# Reviewing a minibinder against Flavobacterium protein EG849_04150

A methionine sits just past the end of a helix, at the start of a loop containing proline and isoleucine. It belongs to our target, the nucleoid-associated protein EG849_04150 from Flavobacterium, where this loop and nearby helices offer a largely hydrophobic site with a polar edge.

Target sequence: MFGDLMGMMGKLKETQQKIEETKKRLDSVLIDEQSSDGLLKVTLTANRTVKSIEVDDSLLEDKEQLEDYLVLVMNKAIEKASKVNDAELGAVAQDGMPNIPGLDMFK

The starting design is a helical minibinder of 75 residues: SSPEEVVDLLIELAELIEEIAEVGEEGLTEASIRLFERLYRAYRRGGVSDELEEAERMARRRVARLRRALRRKRS

The predicted pose of the binder on its target:
């Protein structure tokens, strides 16, 4: 078969399985973020699922202020969760795809 | 695209290359293998890059072309 294409497909399928296992594990990895004053706290999984939002009563007095806090803190939390997710899945994918110099089906 | 999406695309492309090779399309087979190598190398170099994005786009177009070619040969 065209060089090592079939062998590489086997490695890719193993990597695919490891990626799925890691995605499942990331549902148990928690990411916490909060506003600088601590009045808004959020918890996400590394898969960006929101687990909880804790709002201090003082933020309930001003709807527009709460909305601004939510945008800021949620975007920060999503960025943090995304960095963890990308690092974990990227590491698994790279580990399963070794550097193959001369992957050239024309040898 | 995510690492999972790139891995899935590489697998799909490899499977179609095997199928198209079986029906005797040597030129399309060889061109598709070079594209597989390009995508694999672009991904292994890591990160977000224009090279990876271009290779992914080309690979998805190639998958569609291979599927069309297989339908014609098998009908």

All structures and binding effects here come from computation, and none has been measured. Each step makes replacements in the template, meaning the best binder so far, and is judged against it.

## 1. E4D/L10G

In the binder's first helix, Glu4 lies against the target's Ile19 and forms a salt bridge with Lys23, close to the like-charged Glu20. Binder Leu10 touches target Leu12. With E4D/L10G, the binder is predicted to hold the target far more loosely, and the template stays.

No reliable pose emerges. Aspartate may be too short for the bridge, while glycine removes a hydrophobic side chain and tends to destabilize helices. Either could be responsible.

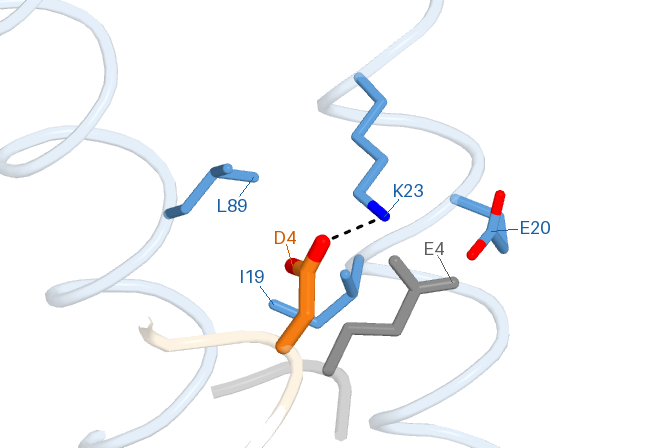
E4D beside target Ile19, Glu20 and Lys23, with the old side chain gray, the new one orange and the target's residues blue. Dashes in these pictures mark polar contacts in a single prediction; a bond that most other predictions lack is treated as absent in the text.

## 2. E4R

This replacement reverses the charge of binder Glu4, the partner of target Lys23. The E4R variant is expected to bind much less strongly and is dropped.

Again the model cannot place the binder with confidence. Arginine might have paired with target Glu20, so the result suggests that complementing Lys23 matters more.

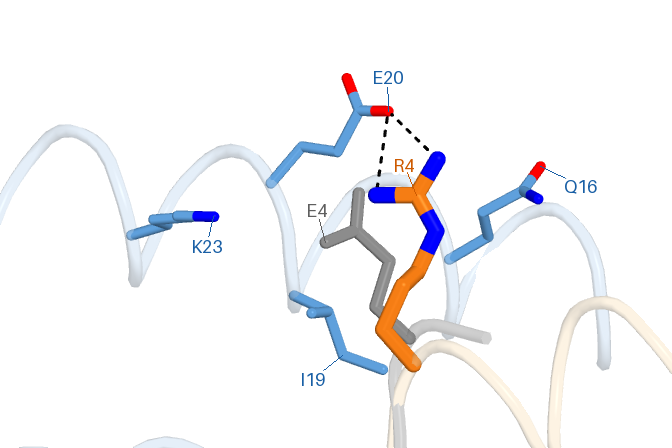
E4R with target Gln16, Ile19, Glu20 and Lys23.

## 3. I33Y/Y43F

In the binder's second helix, Ile33 touches target Met105. Binder Tyr43 rests on target Ala93 and Met97 and makes a backbone hydrogen bond to Gln94. The short version for I33Y/Y43F: better predicted binding. It becomes the template.

Tyr33 reaches target Phe2 and Leu5, and Phe43 keeps Ala93 and Met97 without the hydrogen bond. Binder Tyr40 loses target Leu103. A larger ring at 33 and a less polar one at 43 could both suit these hydrophobic surfaces, but their effects cannot be separated.

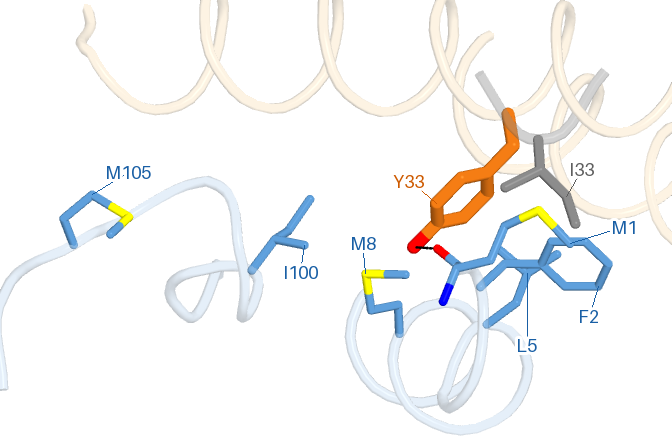
I33Y among target Phe2, Leu5, Met8, Ile100 and Met105.

## 4. A64E

Ala64, in the binder's third helix, has no lasting contact with the target. A64E against the template is a tie in predicted binding, so alanine stays.

Glutamate finds no steady partner either, which probably explains the indifference.

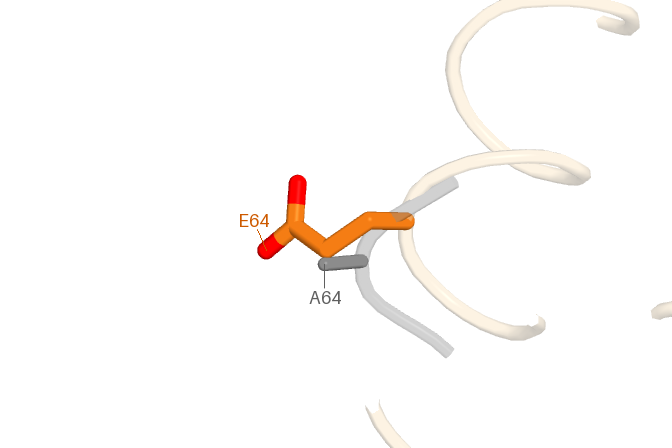
A64E, with no target residue near enough to draw.

## 5. I11V

Binder Ile11 lies against Leu12, Lys13 and Gln16 on the target's first helix. For the I11V variant, the modelled interface binds about the same, and the template is unchanged.

Valine keeps those neighbours. Binder Val7 adds target Thr15, and binder Phe43 makes the backbone hydrogen bond to Gln94. A slightly smaller branched hydrophobe appears sufficient here.

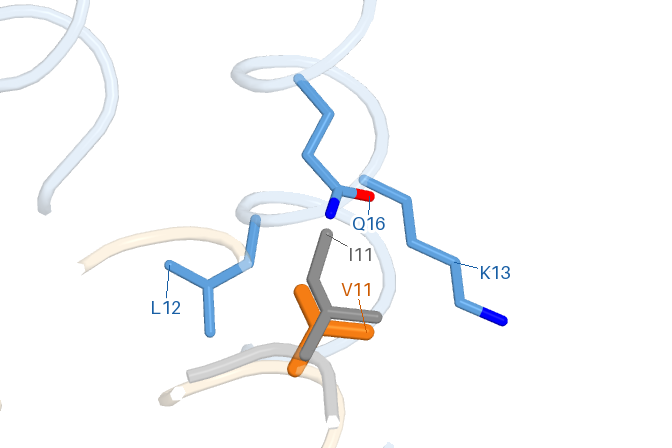
I11V against target Leu12, Lys13 and Gln16.

## 6. P3Y

Pro3, at the start of the binder's first helix, sits on target Leu89 and Gly90. With P3Y, the binder is expected to hold the target much as the template does, so proline remains.

Tyrosine also reaches target Ala93. This edge of the site seems to accept a ring without rewarding it.

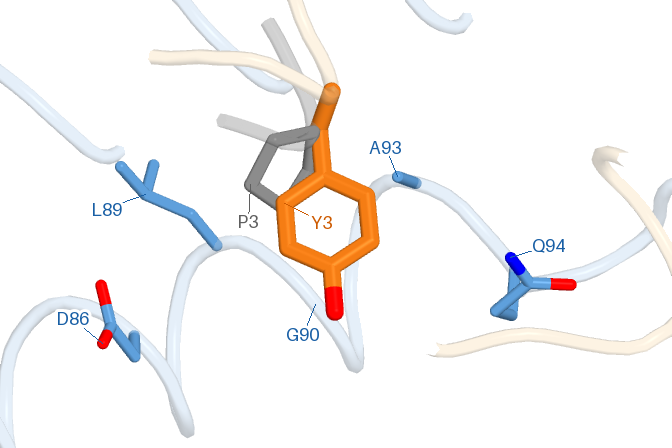
P3Y near target Leu89, Gly90 and Ala93.

## 7. A14L/Y40A

Binder Ala14 touches target Leu5 and Met9. Binder Tyr40 lies along Met97, Pro98 and Ile100 of the target's loop, hydrogen-bonding to the Pro98 backbone. The A14L/Y40A variant is predicted to bind more strongly, and both replacements enter the template.

Leu14 adds target Met8, while Ala40 keeps only Ile100. Binder Leu10 now meets Met97, Phe36 meets Ile100, and Tyr33 hydrogen-bonds to the Pro101 backbone. Binder Ile17 and Phe36 lose target Leu5, and Thr29 loses Phe2. Leucine plausibly fills space among the methionines while alanine lets the loop settle differently, though neither is tested alone.

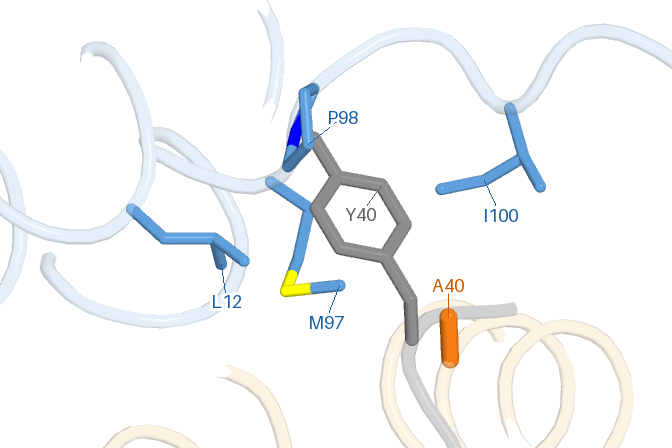
Y40A beside target Leu12, Met97, Pro98 and Ile100.

## 8. E22I

Binder Glu22 touches Phe2, near the target's N-terminus. In short, E22I brings no real change in computed binding and is left out.

Isoleucine touches the same ring. Making this peripheral contact more hydrophobic apparently offers little.

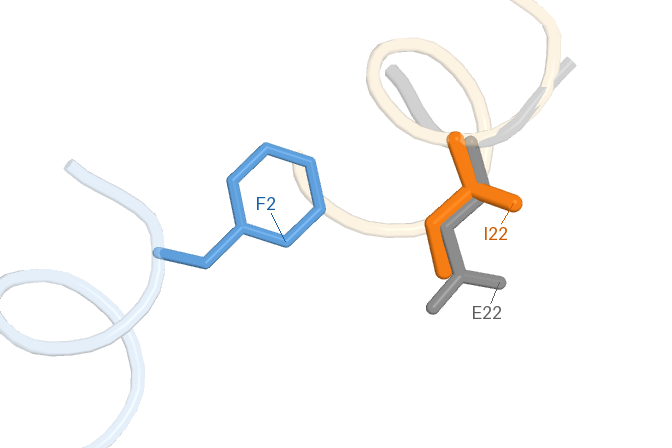
E22I next to target Phe2.

## 9. I11E/L14A

Binder Ile11 covers target Leu12, Lys13 and Gln16, and binder Leu14 covers Leu5, Met8 and Met9. Between I11E/L14A and the template, the predicted advantage goes to the template by a wide margin, so it stays.

The variant has no dependable pose. Placing a charge beside target Leu12 while shrinking the neighbouring leucine probably disrupts a continuous hydrophobic strip.

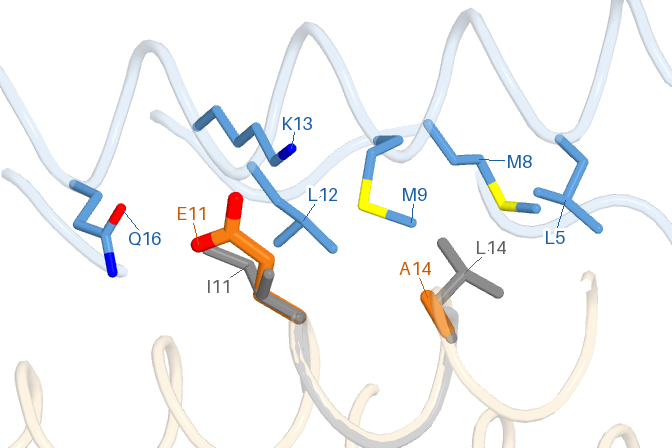
I11E/L14A laid onto the earlier design's pose, with target Leu5, Met8, Met9, Leu12, Lys13 and Gln16.

## 10. F43V

Binder Phe43 contacts target Ala93, Gln94 and Met97, with a backbone hydrogen bond to Gln94. For the F43V variant, the interface is computed to bind better, making this the new template.

Valine retains Ala93 and Met97. Binder Arg44 takes over the backbone bond to Gln94 and also lies against Met97, while binder Glu15 loses its salt bridge to target Lys13. The smaller hydrophobe may let the binder's second helix sit more snugly where the target's loop begins.

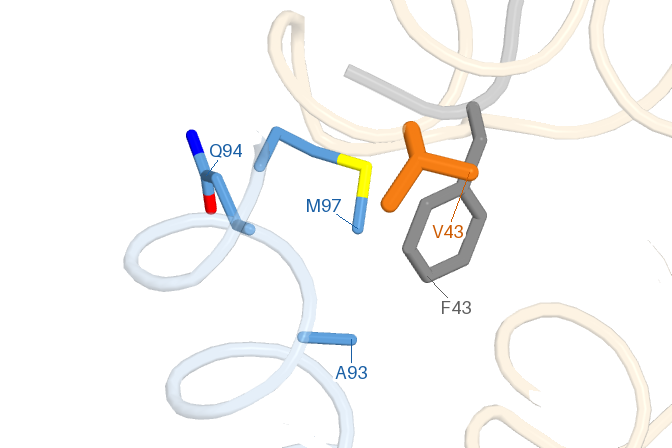
F43V with target Ala93, Gln94 and Met97.

## 11. T29V

Thr29, in the binder's second helix, touches target Phe106. With T29V, the binder is predicted to grip the target far more loosely, and threonine is kept.

The pose changes, and valine has no steady target contact. The contacts do not explain so large an effect, though the threonine hydroxyl may help stabilize the start of its helix.

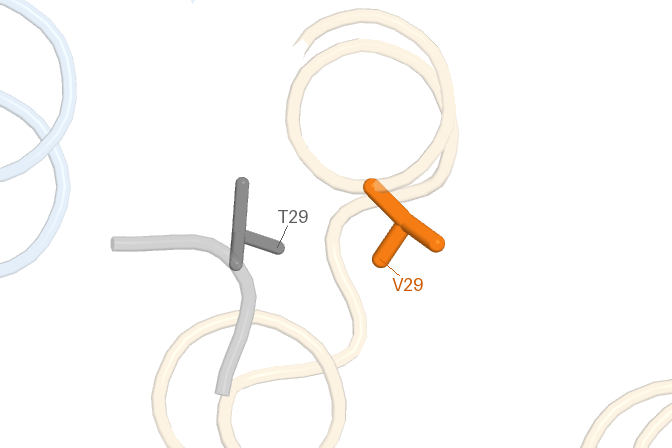
T29V with the old binder laid onto the new pose and no target residue close enough to draw.

## 12. I11V/E15A

Binder Ile11 meets target Leu12, Lys13 and Gln16, while binder Glu15 rests on Met9. The I11V/E15A variant is expected to bind about as strongly, leaving the template in place.

Val11 keeps Leu12 and Gln16 but loses Lys13, and Ala15 only grazes Met9. Binder Val7 trades target Gln16 for Thr15. The preserved hydrophobic contact with Leu12 may be what counts.

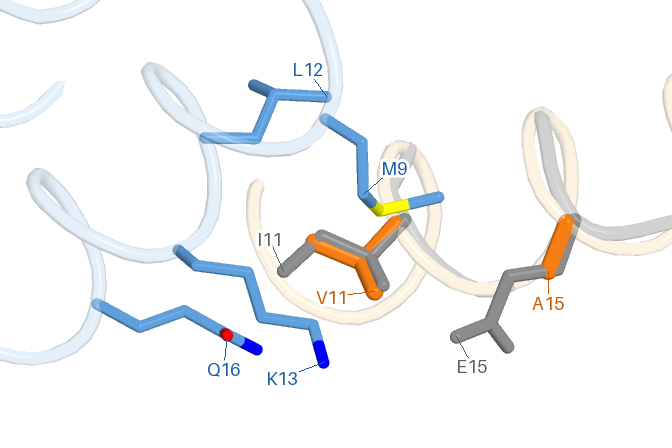
I11V/E15A with target Met9, Leu12, Lys13 and Gln16.

## 13. E18W/R44A

Binder Glu18 touches target Leu5. Binder Arg44 lies on target Met97, hydrogen-bonds to the Met97 and Pro98 backbone, and bonds through its own backbone to Gln94. The short version for E18W/R44A: essentially no change in predicted binding. Neither replacement is carried forward.

Trp18 spreads across target Phe2, Leu5 and Met6. Ala44 keeps the Gln94 bond and Met97 contact but loses the other hydrogen bonds. Both changes may be minor, or a gain may offset a loss.

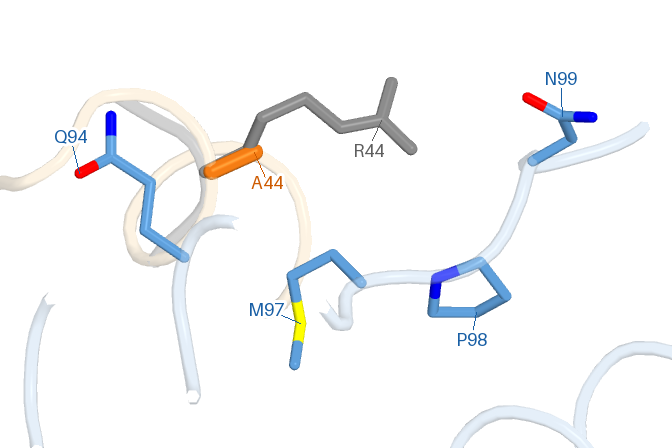
R44A beside target Gln94, Met97, Pro98 and Asn99.

## 14. L14A/E37D

Binder Leu14 sits among target Leu5, Met8 and Met9, and binder Glu37 touches Ile100. Against L14A/E37D, the template has the advantage in predicted binding and is retained.

Ala14 loses Met8, and Asp37 touches both Ile100 and Leu103. Binder Ile17 gains target Leu5, but Tyr33 loses its bond to the Pro101 backbone. Thinner packing at 14 is a plausible cause, although aspartate may contribute.

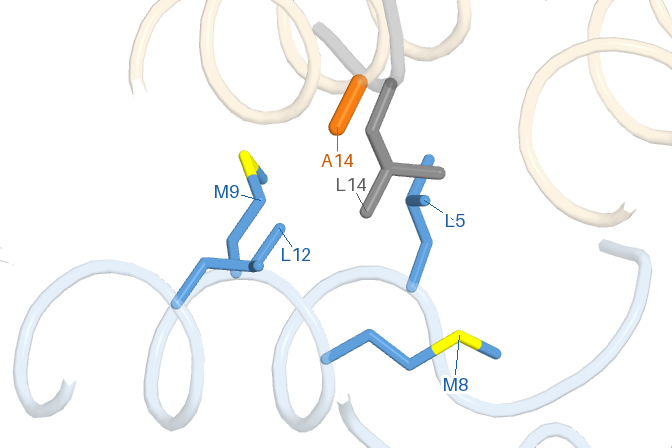
L14A among target Leu5, Met8, Met9 and Leu12.

## 15. I11E/Y33V

Binder Ile11 faces target Leu12, Lys13 and Gln16. Binder Tyr33 now contacts target Met8, Leu103, Met105 and Phe106 and hydrogen-bonds to the Pro101 backbone. For the I11E/Y33V variant, the modelled interface binds far worse, and the template stands.

Glu11 touches Met9 and Leu12 and forms a salt bridge with Lys13. Val33 keeps only Leu103 and Phe106, while binder Phe36 gains target Pro98. The new bridge apparently cannot offset a charge on the hydrophobic strip, the missing ring, or both.

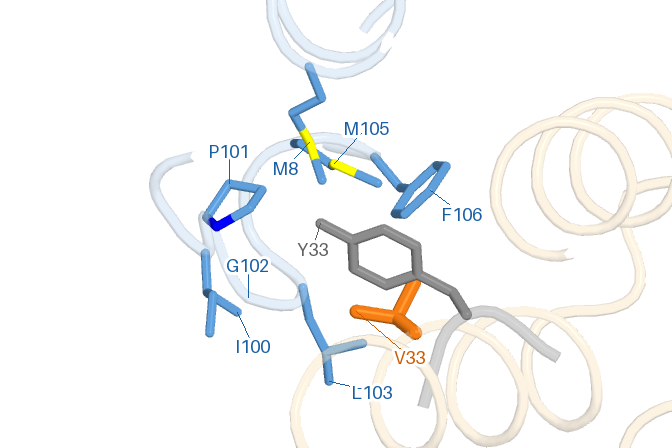
Y33V with target Met8, Pro101, Leu103, Met105 and Phe106.

## 16. L14A/I17V

Binder Leu14 contacts target Leu5, Met8 and Met9, whereas binder Ile17 just brushes Phe106. With L14A/I17V, the binder is expected to hold the target more loosely, so neither replacement is adopted.

Ala14 retains only Met9. Binder Val17 gains target Leu5 as Glu18 loses it, Ala21 reaches Phe2, and Arg41 touches Ile100 and hydrogen-bonds to its backbone. Every variant restoring Ala14 fares worse, which suggests that leucine matters, although each carries another replacement.

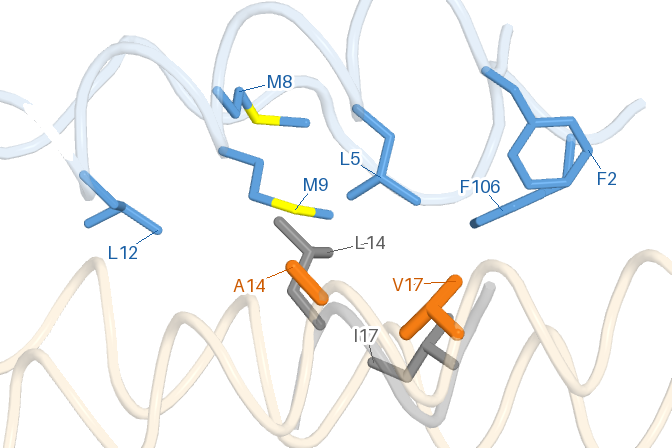
L14A/I17V with target Phe2, Leu5, Met8, Met9, Leu12 and Phe106.

## What the target wants

The best design comes from step 10 and differs from the start by A14L/I33Y/Y40A/Y43V. It is predicted to bind far better than the starting design, with a confidently modelled interface.

Final sequence: SSPEEVVDLLIELLELIEEIAEVGEEGLTEASYRLFERLARAVRRGGVSDELEEAERMARRRVARLRRALRRKRS

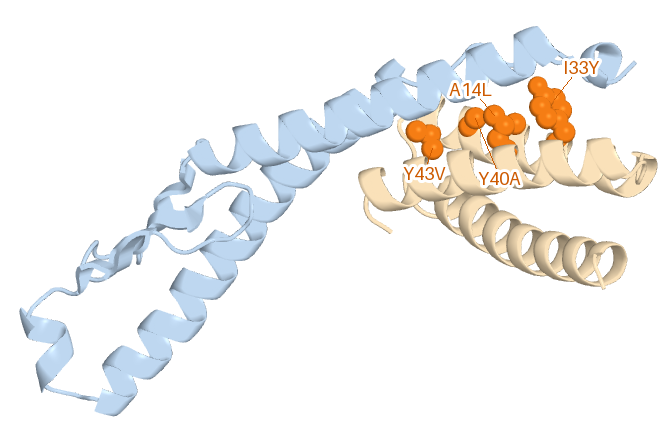
The whole final complex, with the target pale blue, the binder pale orange and side chains that differ from the start as orange spheres.

On the binder's first helix, the predictions favor glutamate at 4, facing target Lys23, followed by a hydrophobic strip. That means Leu10 against target Leu12 and Met97, isoleucine or valine at 11 against Leu12, and leucine at 14 among Leu5, Met8 and Met9.

On the second helix, they favor threonine at 29, tyrosine at 33 between the target's Met8 and its C-terminal residues, and a compact valine at 43 on Ala93 and Met97. Alanine at 40 fits beside target Ile100. The support for Leu10, Leu14, Tyr33 and Ala40 comes only from paired replacements.

The predictions argue against arginine at 4 and valine at 29 and, less directly, against E4D/L10G, a charge at 11, or shrinking 14 or 33. The replacements tried at binder positions 3, 22 and 64 bring no predicted gain.